# Redesigning a minibinder against the dehydratase FabZ

A phenylalanine on an accessible strand marks this site on FabZ, the 3-hydroxyacyl-[acyl-carrier-protein] dehydratase from Amycolatopsis, offering a partner both its ring and its backbone. The partner here is an 85-residue minibinder. All structures and effects on binding below are computational predictions, not measurements.

Target sequence: MSEQVAAAGPASAWPELREIAVVPGDPVRVTASAVVRPAGNPYLEAHFPGRTILPGVFVLEAVRHAVRAAAGTGPELLELTSARFTRPVREHDRIELEVLVSREESGRLKVSASCGLAAGPRTATVEAVFGRRA

Starting binder: GIKEVKELDDGSILYGATQSFSGKSPIRFWFVEDKDGKIIAYIDSDDPNIFMNVFIIDNEIFASVLKNYDDGSFEEYVYYFYRLR

Here is the predicted structure of the unmutated complex.
Amino acid sequence: MSEQVAAAGPASAWPELREIAVVPGDPVRVTASAVVRPAGNPYLEAHFPGRTILPGVFVLEAVRHAVRAAAGTGPELLELTSARFTRPVREHDRIELEVLVSREESGRLKVSASCGLAAGPRTATVEAVFGRRA
Amino acid sequence: GIKEVKELDDGSILYGATQSFSGKSPIRFWFVEDKDGKIIAYIDSDDPNIFMNVFIIDNEIFASVLKNYDDGSFEEYVYYFYRLR
């Protein structure tokens, strides 16, 4: 049993989100999908030795991309209220992401996201706040 | 033993450490020490079913705590560990 520091690389290490759809409203709704690329992805191999499980931090990167689609590149992650992953995501899995972005009176963005396997169960929930840093 | 993992842009250093005399134990502690020697973030566990890692993305460090039990149940939590600037 061992652990390693898994230094995640740039955001581009996450498989590219596809089928991005932004539905205007309050909240703004973003949906997207991705396929977890296999073989040669050091972040999958280094995250938890003996397990080829997509680290949950990459779902957070996907949420950041979705927020950029809804609200542009100005807002940054200010607070991660909850990020819980209840099912493993593995090589070749197709995941589907839904992100709801609400604007608070302060101008901050309340972000609520869920991730699931295509035609399958939910794997993750994320609650966060985005905005401009002081 | 203690191992320096990365020096951060603000002069802080991220360390990983084991509590073991053999040097083969898994890393059980992660911490950040600022340039003045003060520990300003840490995470530890003595539970063998818990796996911990940190991830550096841009100027942010996230902690991942994964619980994987013999009955096949699975949970991972991710939280903000340390942010530069």
């Amino acid at each position: 049993m061992s652990e390693q520091v898994a230094a995640a690389g740039p955001a581009s290490a996450w498989p590219e989100l596809r089928e991005i759809a932004v539905v205007p409203g309050d909240p703004v709704r973003v949906t997207a999908s991705a396929v977890v690329r296999p073989a040669g992805n050091p972040y999958l191999e280094a995250h938890f030795p003996g397990r080829t499980i997509l680290p949950g931090v990459f779902v957070l990167e996907a949420v950041r991309h979705a927020v950029r689609a809804a609200a542009g590149t100005g807002p940054e992650l200010l607070e991660l209220t909850s990020a819980r992953f209840t099912r493993p995501v593995r090589e070749h899995d197709r995941i589907e992401l839904e992100v709801l972005v609400s604007r608070e009176e302060s101008g901050r963005l309340k972000v609520s996201a869920s991730c699931g396997l295509a035609a399958g169960p939910r794997t993750a929930t994320v609650e966060a706040v985005f905005g401009r840093r002081a | 033993g203690i191992k320096e993992v990365k020096e951060l842009d603000d002069g802080s250093i991220l360390y990983g450490a084991t509590q073991s005399f053999s040097g083969k134990s898994p890393i059980r502690f992660w911490f950040v020490e600022d340039k003045d020697g003060k520990i300003i973030a840490y995470i530890d566990s003595d539970d063998p079913n818990i796996f911990m890692n940190v991830f550096i993305i841009d100027n942010e460090i996230f902690a991942s705590v994964l619980k994987n039990y013999d009955d096949g149940s699975f949970e991972e939590y991710v939280y903000y560990f340390y942010r530069l600037r």

In the starting model, binder strand 7 pairs with the target strand carrying that phenylalanine, Phe85, while binder strands 5 and 6 cover the neighbouring surface. Every substitution is in the binder and is made on the baseline, meaning the best design so far.

## Trial 1: Positions 60, 62 and 66

Changing Glu60 to Gln, Phe62 to Lys and Leu66 to Phe, all on strand 6, is predicted to impair binding severely. In the baseline, Glu60 forms a salt bridge with target Arg64, Phe62 rests against target Val57, Leu60, Leu77 and Leu80, and Leu66 meets target Phe48. The variant cannot be placed reliably and is dropped. A charged lysine in that hydrophobic patch is a plausible cause, as is the lost salt bridge.

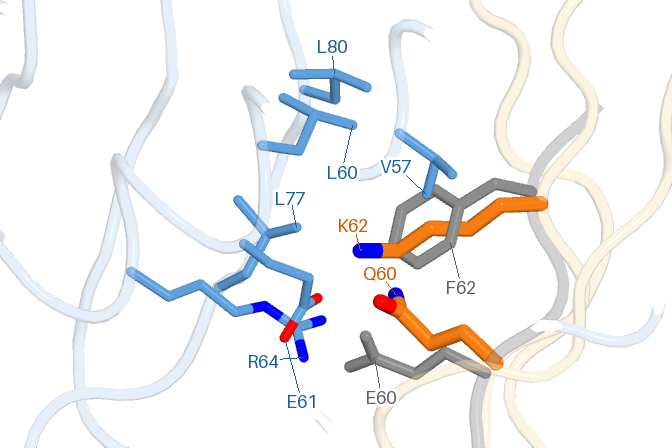
Phe62 to Lys and Glu60 to Gln are overlaid on the baseline pose near target Leu60, Arg64 and Leu77, with old side chains gray, new ones orange and target residues blue. These views use one predicted model apiece and draw its polar contacts as dashes; a bond that most other predictions lack is treated as absent in the text.

## Trial 2: Positions 51, 56 and 75

Predicted binding is much weaker with Phe51 to Leu, Ile56 to Met and Glu75 to Asn. On strand 5, Phe51 originally contacts target Phe48, and Ile56 shares a backbone hydrogen bond with target Ala8. On strand 7, Glu75 pairs with target Arg84. Neutral asparagine cannot keep that salt bridge, but the new pose is too uncertain to assign blame.

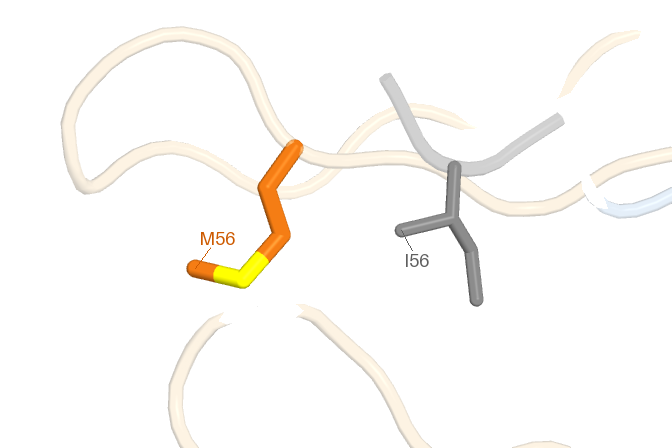
Ile56 to Met is overlaid on the baseline pose, with no target residue near enough to draw.

## Trial 3: Position 76

Glu76 to Arg, alone, is expected to reduce affinity sharply. This strand 7 glutamate hydrogen-bonds to the backbone of target Gly56, lies against target Phe85 and pairs with its backbone. No dependable pose emerges with arginine. Gly56 begins a helix, where free backbone NH groups generally welcome a carboxylate, so a longer, positive side chain is probably a poor match.

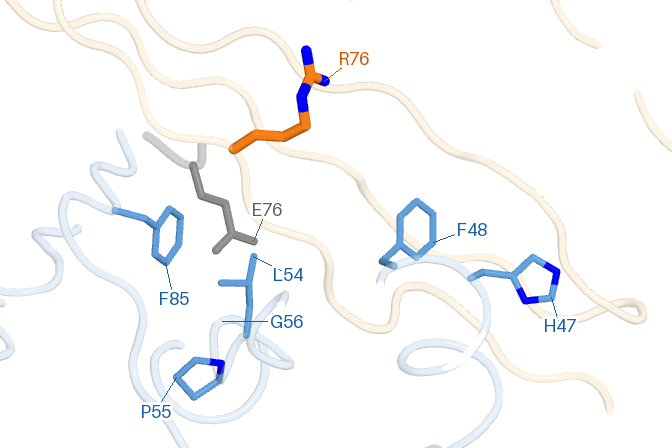
Glu76 to Arg is shown with target Pro55, Gly56 and Phe85.

## Trial 4: Positions 62, 74 and 78

Together, Phe62 to Glu, Phe74 to Arg and Val78 to Thr are predicted to be highly deleterious. In the baseline, Phe62 covers the target's leucine patch, Phe74 lies along target Ile53 and Phe85 through Pro88, and Val78 meets target Gly56 and Phe85. The variant's placement is unresolved. All three hydrophobic side chains become polar or charged, which likely makes them costlier to bury.

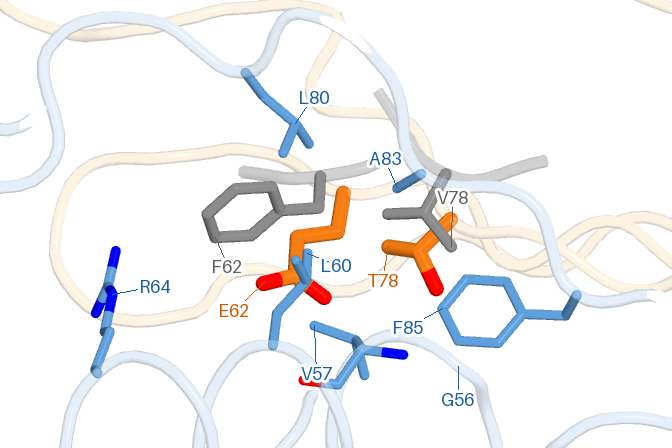
Val78 to Thr and Phe62 to Glu are overlaid on the baseline pose beside target Val57, Leu60, Leu80 and Phe85.

## Trial 5: Positions 26, 40, 58 and 82

Pro26 to Glu, Ile40 to Thr, Asp58 to Lys and Tyr82 to Glu are predicted to be harmful as a set. Loop residue Pro26 only grazes target Met1, and the others have no consistent target partner. With no trustworthy pose for the variant, the contacts do not explain the loss.

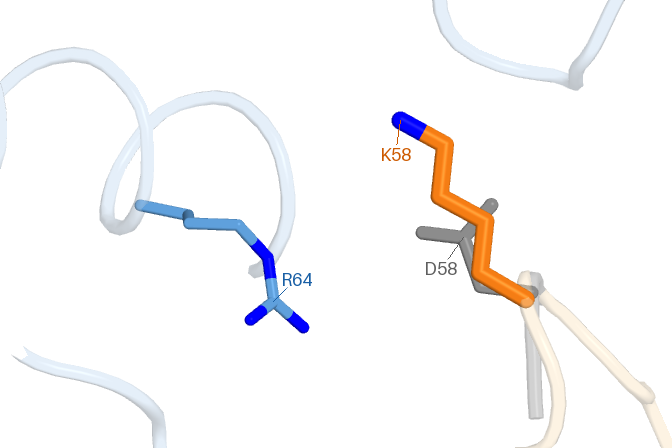
Asp58 to Lys is shown with target Arg64.

## Trial 6: Positions 52, 55 and 60

Affinity is expected to fall steeply with Met52 to Val, Phe55 to Met and Glu60 to Tyr. Met52 makes no lasting contact, but its strand 5 neighbour Phe55 sits against target Ala6, His47, Pro55 and Val57. Losing that ring, or the Glu60 bridge to target Arg64, could account for the result, though the new contacts cannot be read reliably.

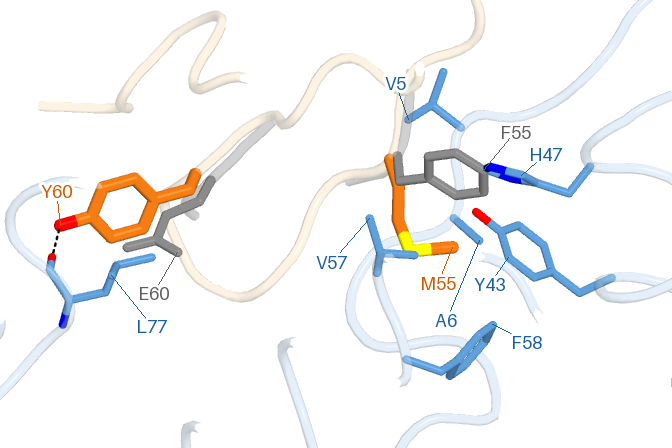
Phe55 to Met and Glu60 to Tyr appear with target Ala6, His47, Val57 and Leu77.

## Trial 7: Positions 38, 66, 80 and 82

Combining Lys38 to Asn, Leu66 to Phe, Tyr80 to Phe and Tyr82 to Glu is predicted to improve binding, and all four enter the baseline. On strand 7, Tyr80 only brushes target Leu80, whereas Phe80 settles against target Leu77, Leu78 and Leu80. Shedding the hydroxyl plausibly suits this nonpolar surface. Phe66 keeps the contact with target Phe48, Glu82 skims target Arg133, and position 38 stays out of the interface.

The pose also shifts: binder strand 4 picks up target Glu3 and Gln4, while some contacts with target Val5 and Ala6 disappear. No single substitution can take the credit.

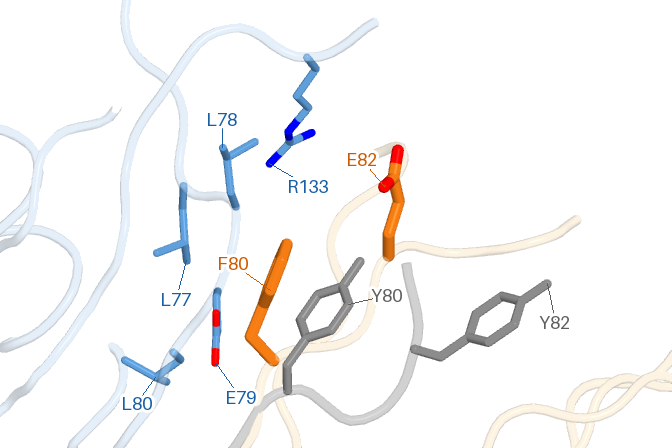
Tyr80 to Phe and Tyr82 to Glu are shown with target Leu77, Leu78, Leu80 and Arg133.

## Trial 8: Positions 41, 56, 76 and 79

With Ala41 to Leu, Ile56 to Val, Glu76 to Asp and Tyr79 to Lys, predicted binding is far weaker. In the baseline, Ala41 pairs with the backbone of target Gln4, Ile56 contacts target Ala8, and Tyr79 grazes target Leu80. Aspartate keeps the charge at position 76 but may be too short to reach target Gly56. That remains an inference, given the accompanying substitutions and an uncertain pose.

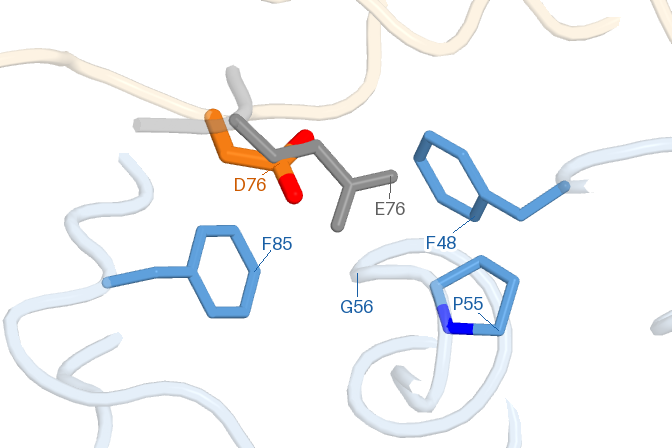
Glu76 to Asp is shown among target Phe48, Pro55, Gly56 and Phe85.

## Trial 9: Position 41

Ala41 to Pro is expected to enhance affinity and is carried forward. On strand 4, proline, which has no backbone NH, trades the hydrogen bond with target Gln4 for packing against it. Nearby binder residues also let go of target Ser2 and Glu3. These contacts offer no clear reason for the gain.

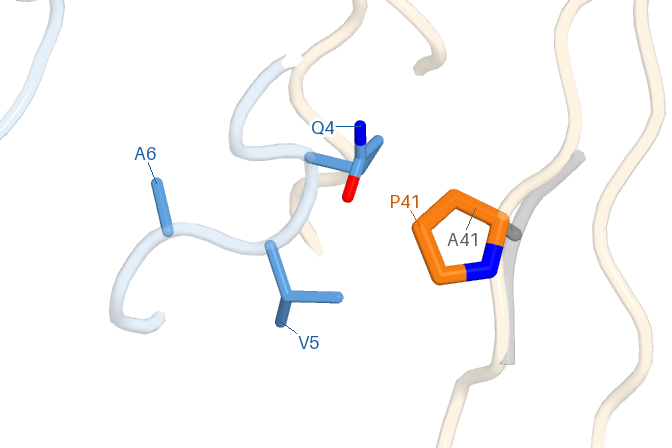
Ala41 to Pro appears beside target Gln4, Val5 and Ala6.

## Trial 10: Position 18

Thr18 to Ser is predicted to be neutral, so the baseline keeps threonine. Neither side chain engages the target from this strand 2 position, which probably explains why the methyl group matters little.

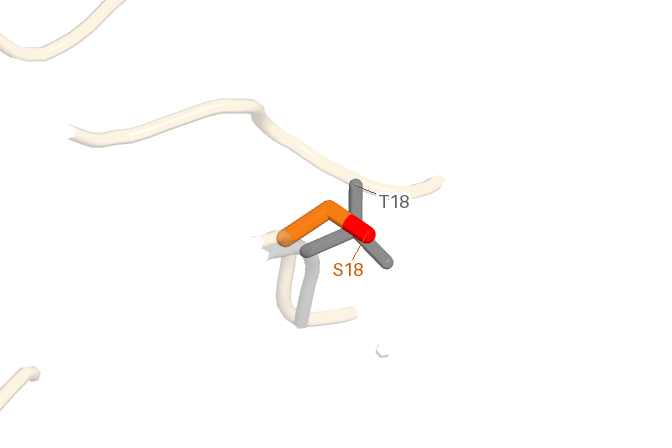
Thr18 to Ser is shown, with no target residue within drawing range.

## Trial 11: Positions 44, 64, 66 and 68

Asp44 to Asn, Ser64 to Ile, Phe66 to Trp and Asn68 to Pro are predicted to impair binding greatly. Of the original residues, only Phe66 has a regular partner, target Phe48, and the variant has no well-defined pose. Proline may disrupt strand 6, or the bulkier side chains may crowd the interface.

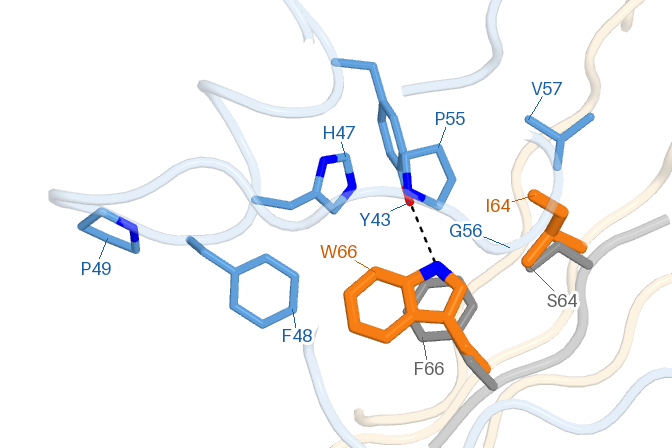
Phe66 to Trp and Ser64 to Ile are shown near target His47, Phe48, Pro55 and Val57.

## Trial 12: Positions 41, 66 and 80

Predicted binding is essentially unchanged by Pro41 to Lys, Phe66 to Tyr and Phe80 to Leu, and the baseline stands. In a shifted pose, Lys41 leaves target Gln4, Tyr66 still meets target Phe48, and Leu80 holds target Leu77 and Leu80 but not Leu78. A smaller hydrophobic residue therefore seems tolerable at binder position 80, unless opposing effects cancel.

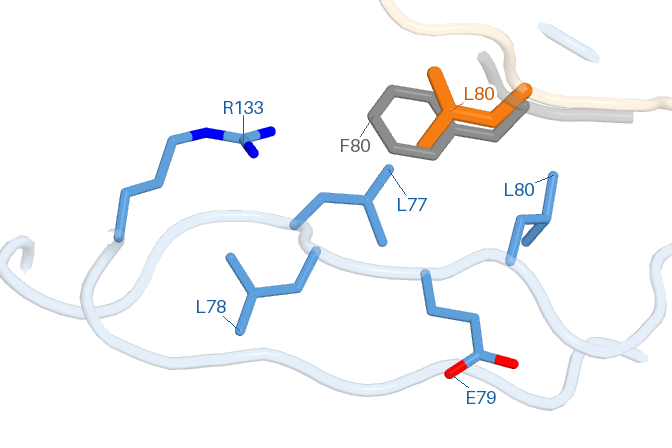
Phe80 to Leu is shown with target Leu77, Leu78 and Leu80.

## Trial 13: Positions 54, 66, 68 and 76

The set Val54 to Ile, Phe66 to His, Asn68 to Asp and Glu76 to Asn is predicted to be strongly deleterious. Asn76 retains the backbone pairing and packing with target Phe85 but loses the hydrogen bond to target Gly56, and binder Val78 also parts from that glycine. His66 loses target Phe48, while Ile54 and Asp68 make no stable contact. The missing Gly56 bond is a likely contributor, consistent with the earlier substitutions at position 76.

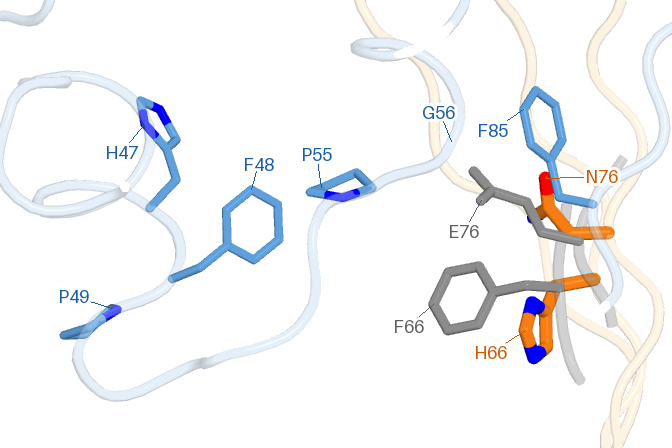
Glu76 to Asn and Phe66 to His appear with target Phe48, Gly56 and Phe85.

## Trial 14: Positions 41, 66 and 82

Pro41 to Thr, Phe66 to Leu and Glu82 to Phe are predicted to be beneficial, making this the new baseline. Where Glu82 only skims target Arg133, Phe82 lies against both Arg133 and Leu78 of the target. An aromatic ring can cover a leucine and the flat face of an arginine, which may outweigh the contacts that positions 41 and 66 give up with target Gln4 and Phe48. The pose moves too, taking binder Val78 off target Gly56, so the ring's contribution is not isolated.

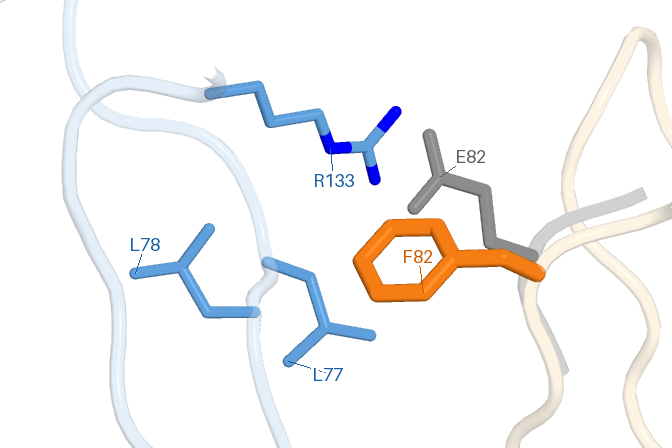
Glu82 to Phe is shown beside target Leu77, Leu78 and Arg133.

## Trial 15: Positions 39, 60, 68 and 75

Introducing Ile39 to Ala, Glu60 to Leu, Asn68 to Phe and Glu75 to Asp is expected to reduce affinity greatly. Baseline Glu60 now bridges target Arg64 and Arg133, whereas leucine hardly reaches Arg64. Asp75 keeps the bridge to target Arg84, position 39 stays off the target, and Phe68 gains target Phe48 and Ile53 in a shifted pose. Other contacts form too, yet they apparently cannot make up for the lost charge pairing or a possible cost to the fold from Ala39.

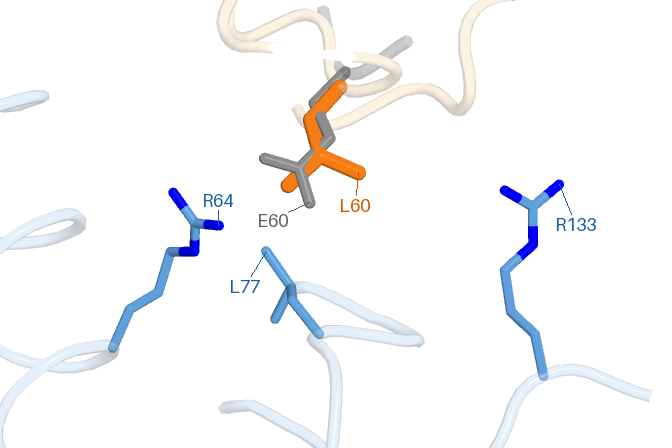
Glu60 to Leu is shown with target Arg64, Leu77 and Arg133.

## Trial 16: Position 62

Predicted binding is weaker with Phe62 to Leu alone. The ring spans target Leu60 and Leu77, but leucine reaches only the former. Binder Val78 also loses target Leu60, although binder Phe74 gains target Pro55. Hydrophobicity alone seems insufficient here, and the ring's size and shape probably matter.

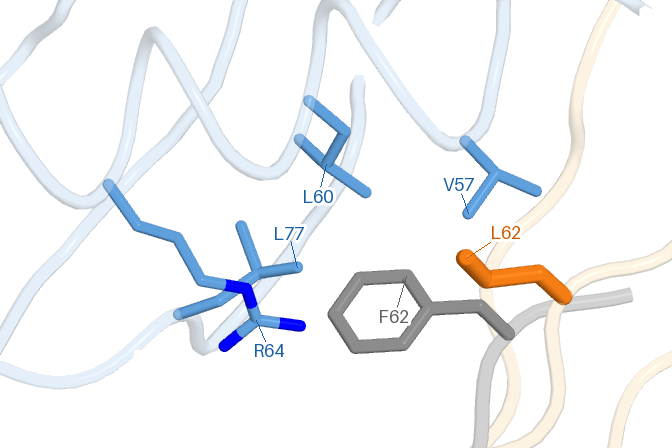
Phe62 to Leu appears among target Val57, Leu60, Arg64 and Leu77.

## Trial 17: Positions 51, 55, 74 and 76

Phe51 to Leu, Phe55 to Tyr, Phe74 to Tyr and Glu76 to Asp are predicted to be very harmful. The pose shifts, and Leu51 loses a faint contact with target Arg51. Tyr55 adds a hydrogen bond to target His47, and Tyr74 bonds to the backbone of target Arg87. Asp76, however, misses target Gly56 while keeping target Phe85, again suggesting that glutamate's reach matters.

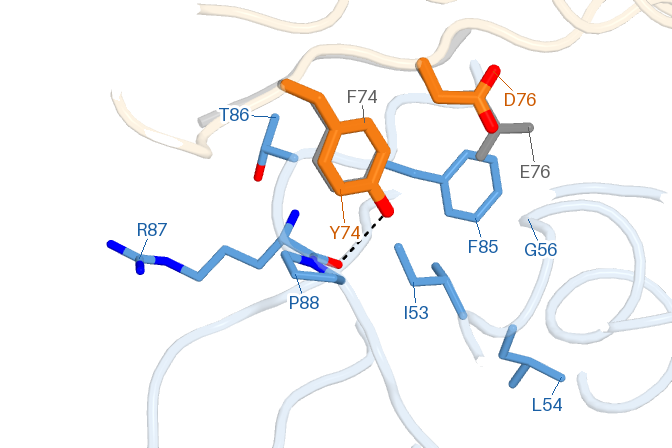
Phe74 to Tyr and Glu76 to Asp are shown with target Gly56, Phe85, Arg87 and Pro88.

## What this target wants

The best design comes from trial 14, with predicted binding far stronger than at the start and a confidently modelled interface. Its net substitutions are Lys38 to Asn, Ala41 to Thr, Tyr80 to Phe and Tyr82 to Phe, with position 66 back at leucine.

Final binder: GIKEVKELDDGSILYGATQSFSGKSPIRFWFVEDKDGNIITYIDSDDPNIFMNVFIIDNEIFASVLKNYDDGSFEEYVYFFFRLR

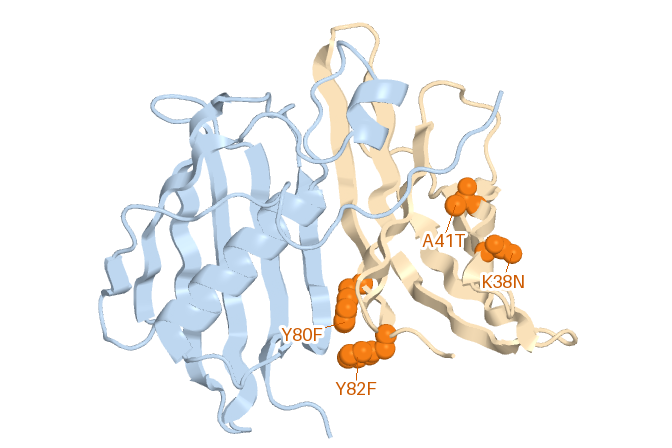
The whole final complex shows the target in pale blue, the binder in pale orange and side chains that differ from the start as orange spheres.

The predictions favor a binder strand that pairs with target Ala83 and Phe85 through Val78 and Glu76. Single substitutions give the clearest support to Glu76, which reaches target Gly56, and Phe62, which spans target Leu60 and Leu77.

Combined substitutions suggest keeping hydrophobic side chains at binder positions 80 and 82 over the target's leucines, Phe55 on target Val57, and Phe74 along target Thr86 to Pro88. They also favor acids at binder position 60, facing target Arg64 and Arg133, and position 75, facing target Arg84. Binder positions 41 and 66 appear more permissive.

The predictions argue against charging the hydrophobic contacts, shrinking Phe62, neutralizing Glu60 or replacing Glu76, even with aspartate and even when new contacts appear elsewhere.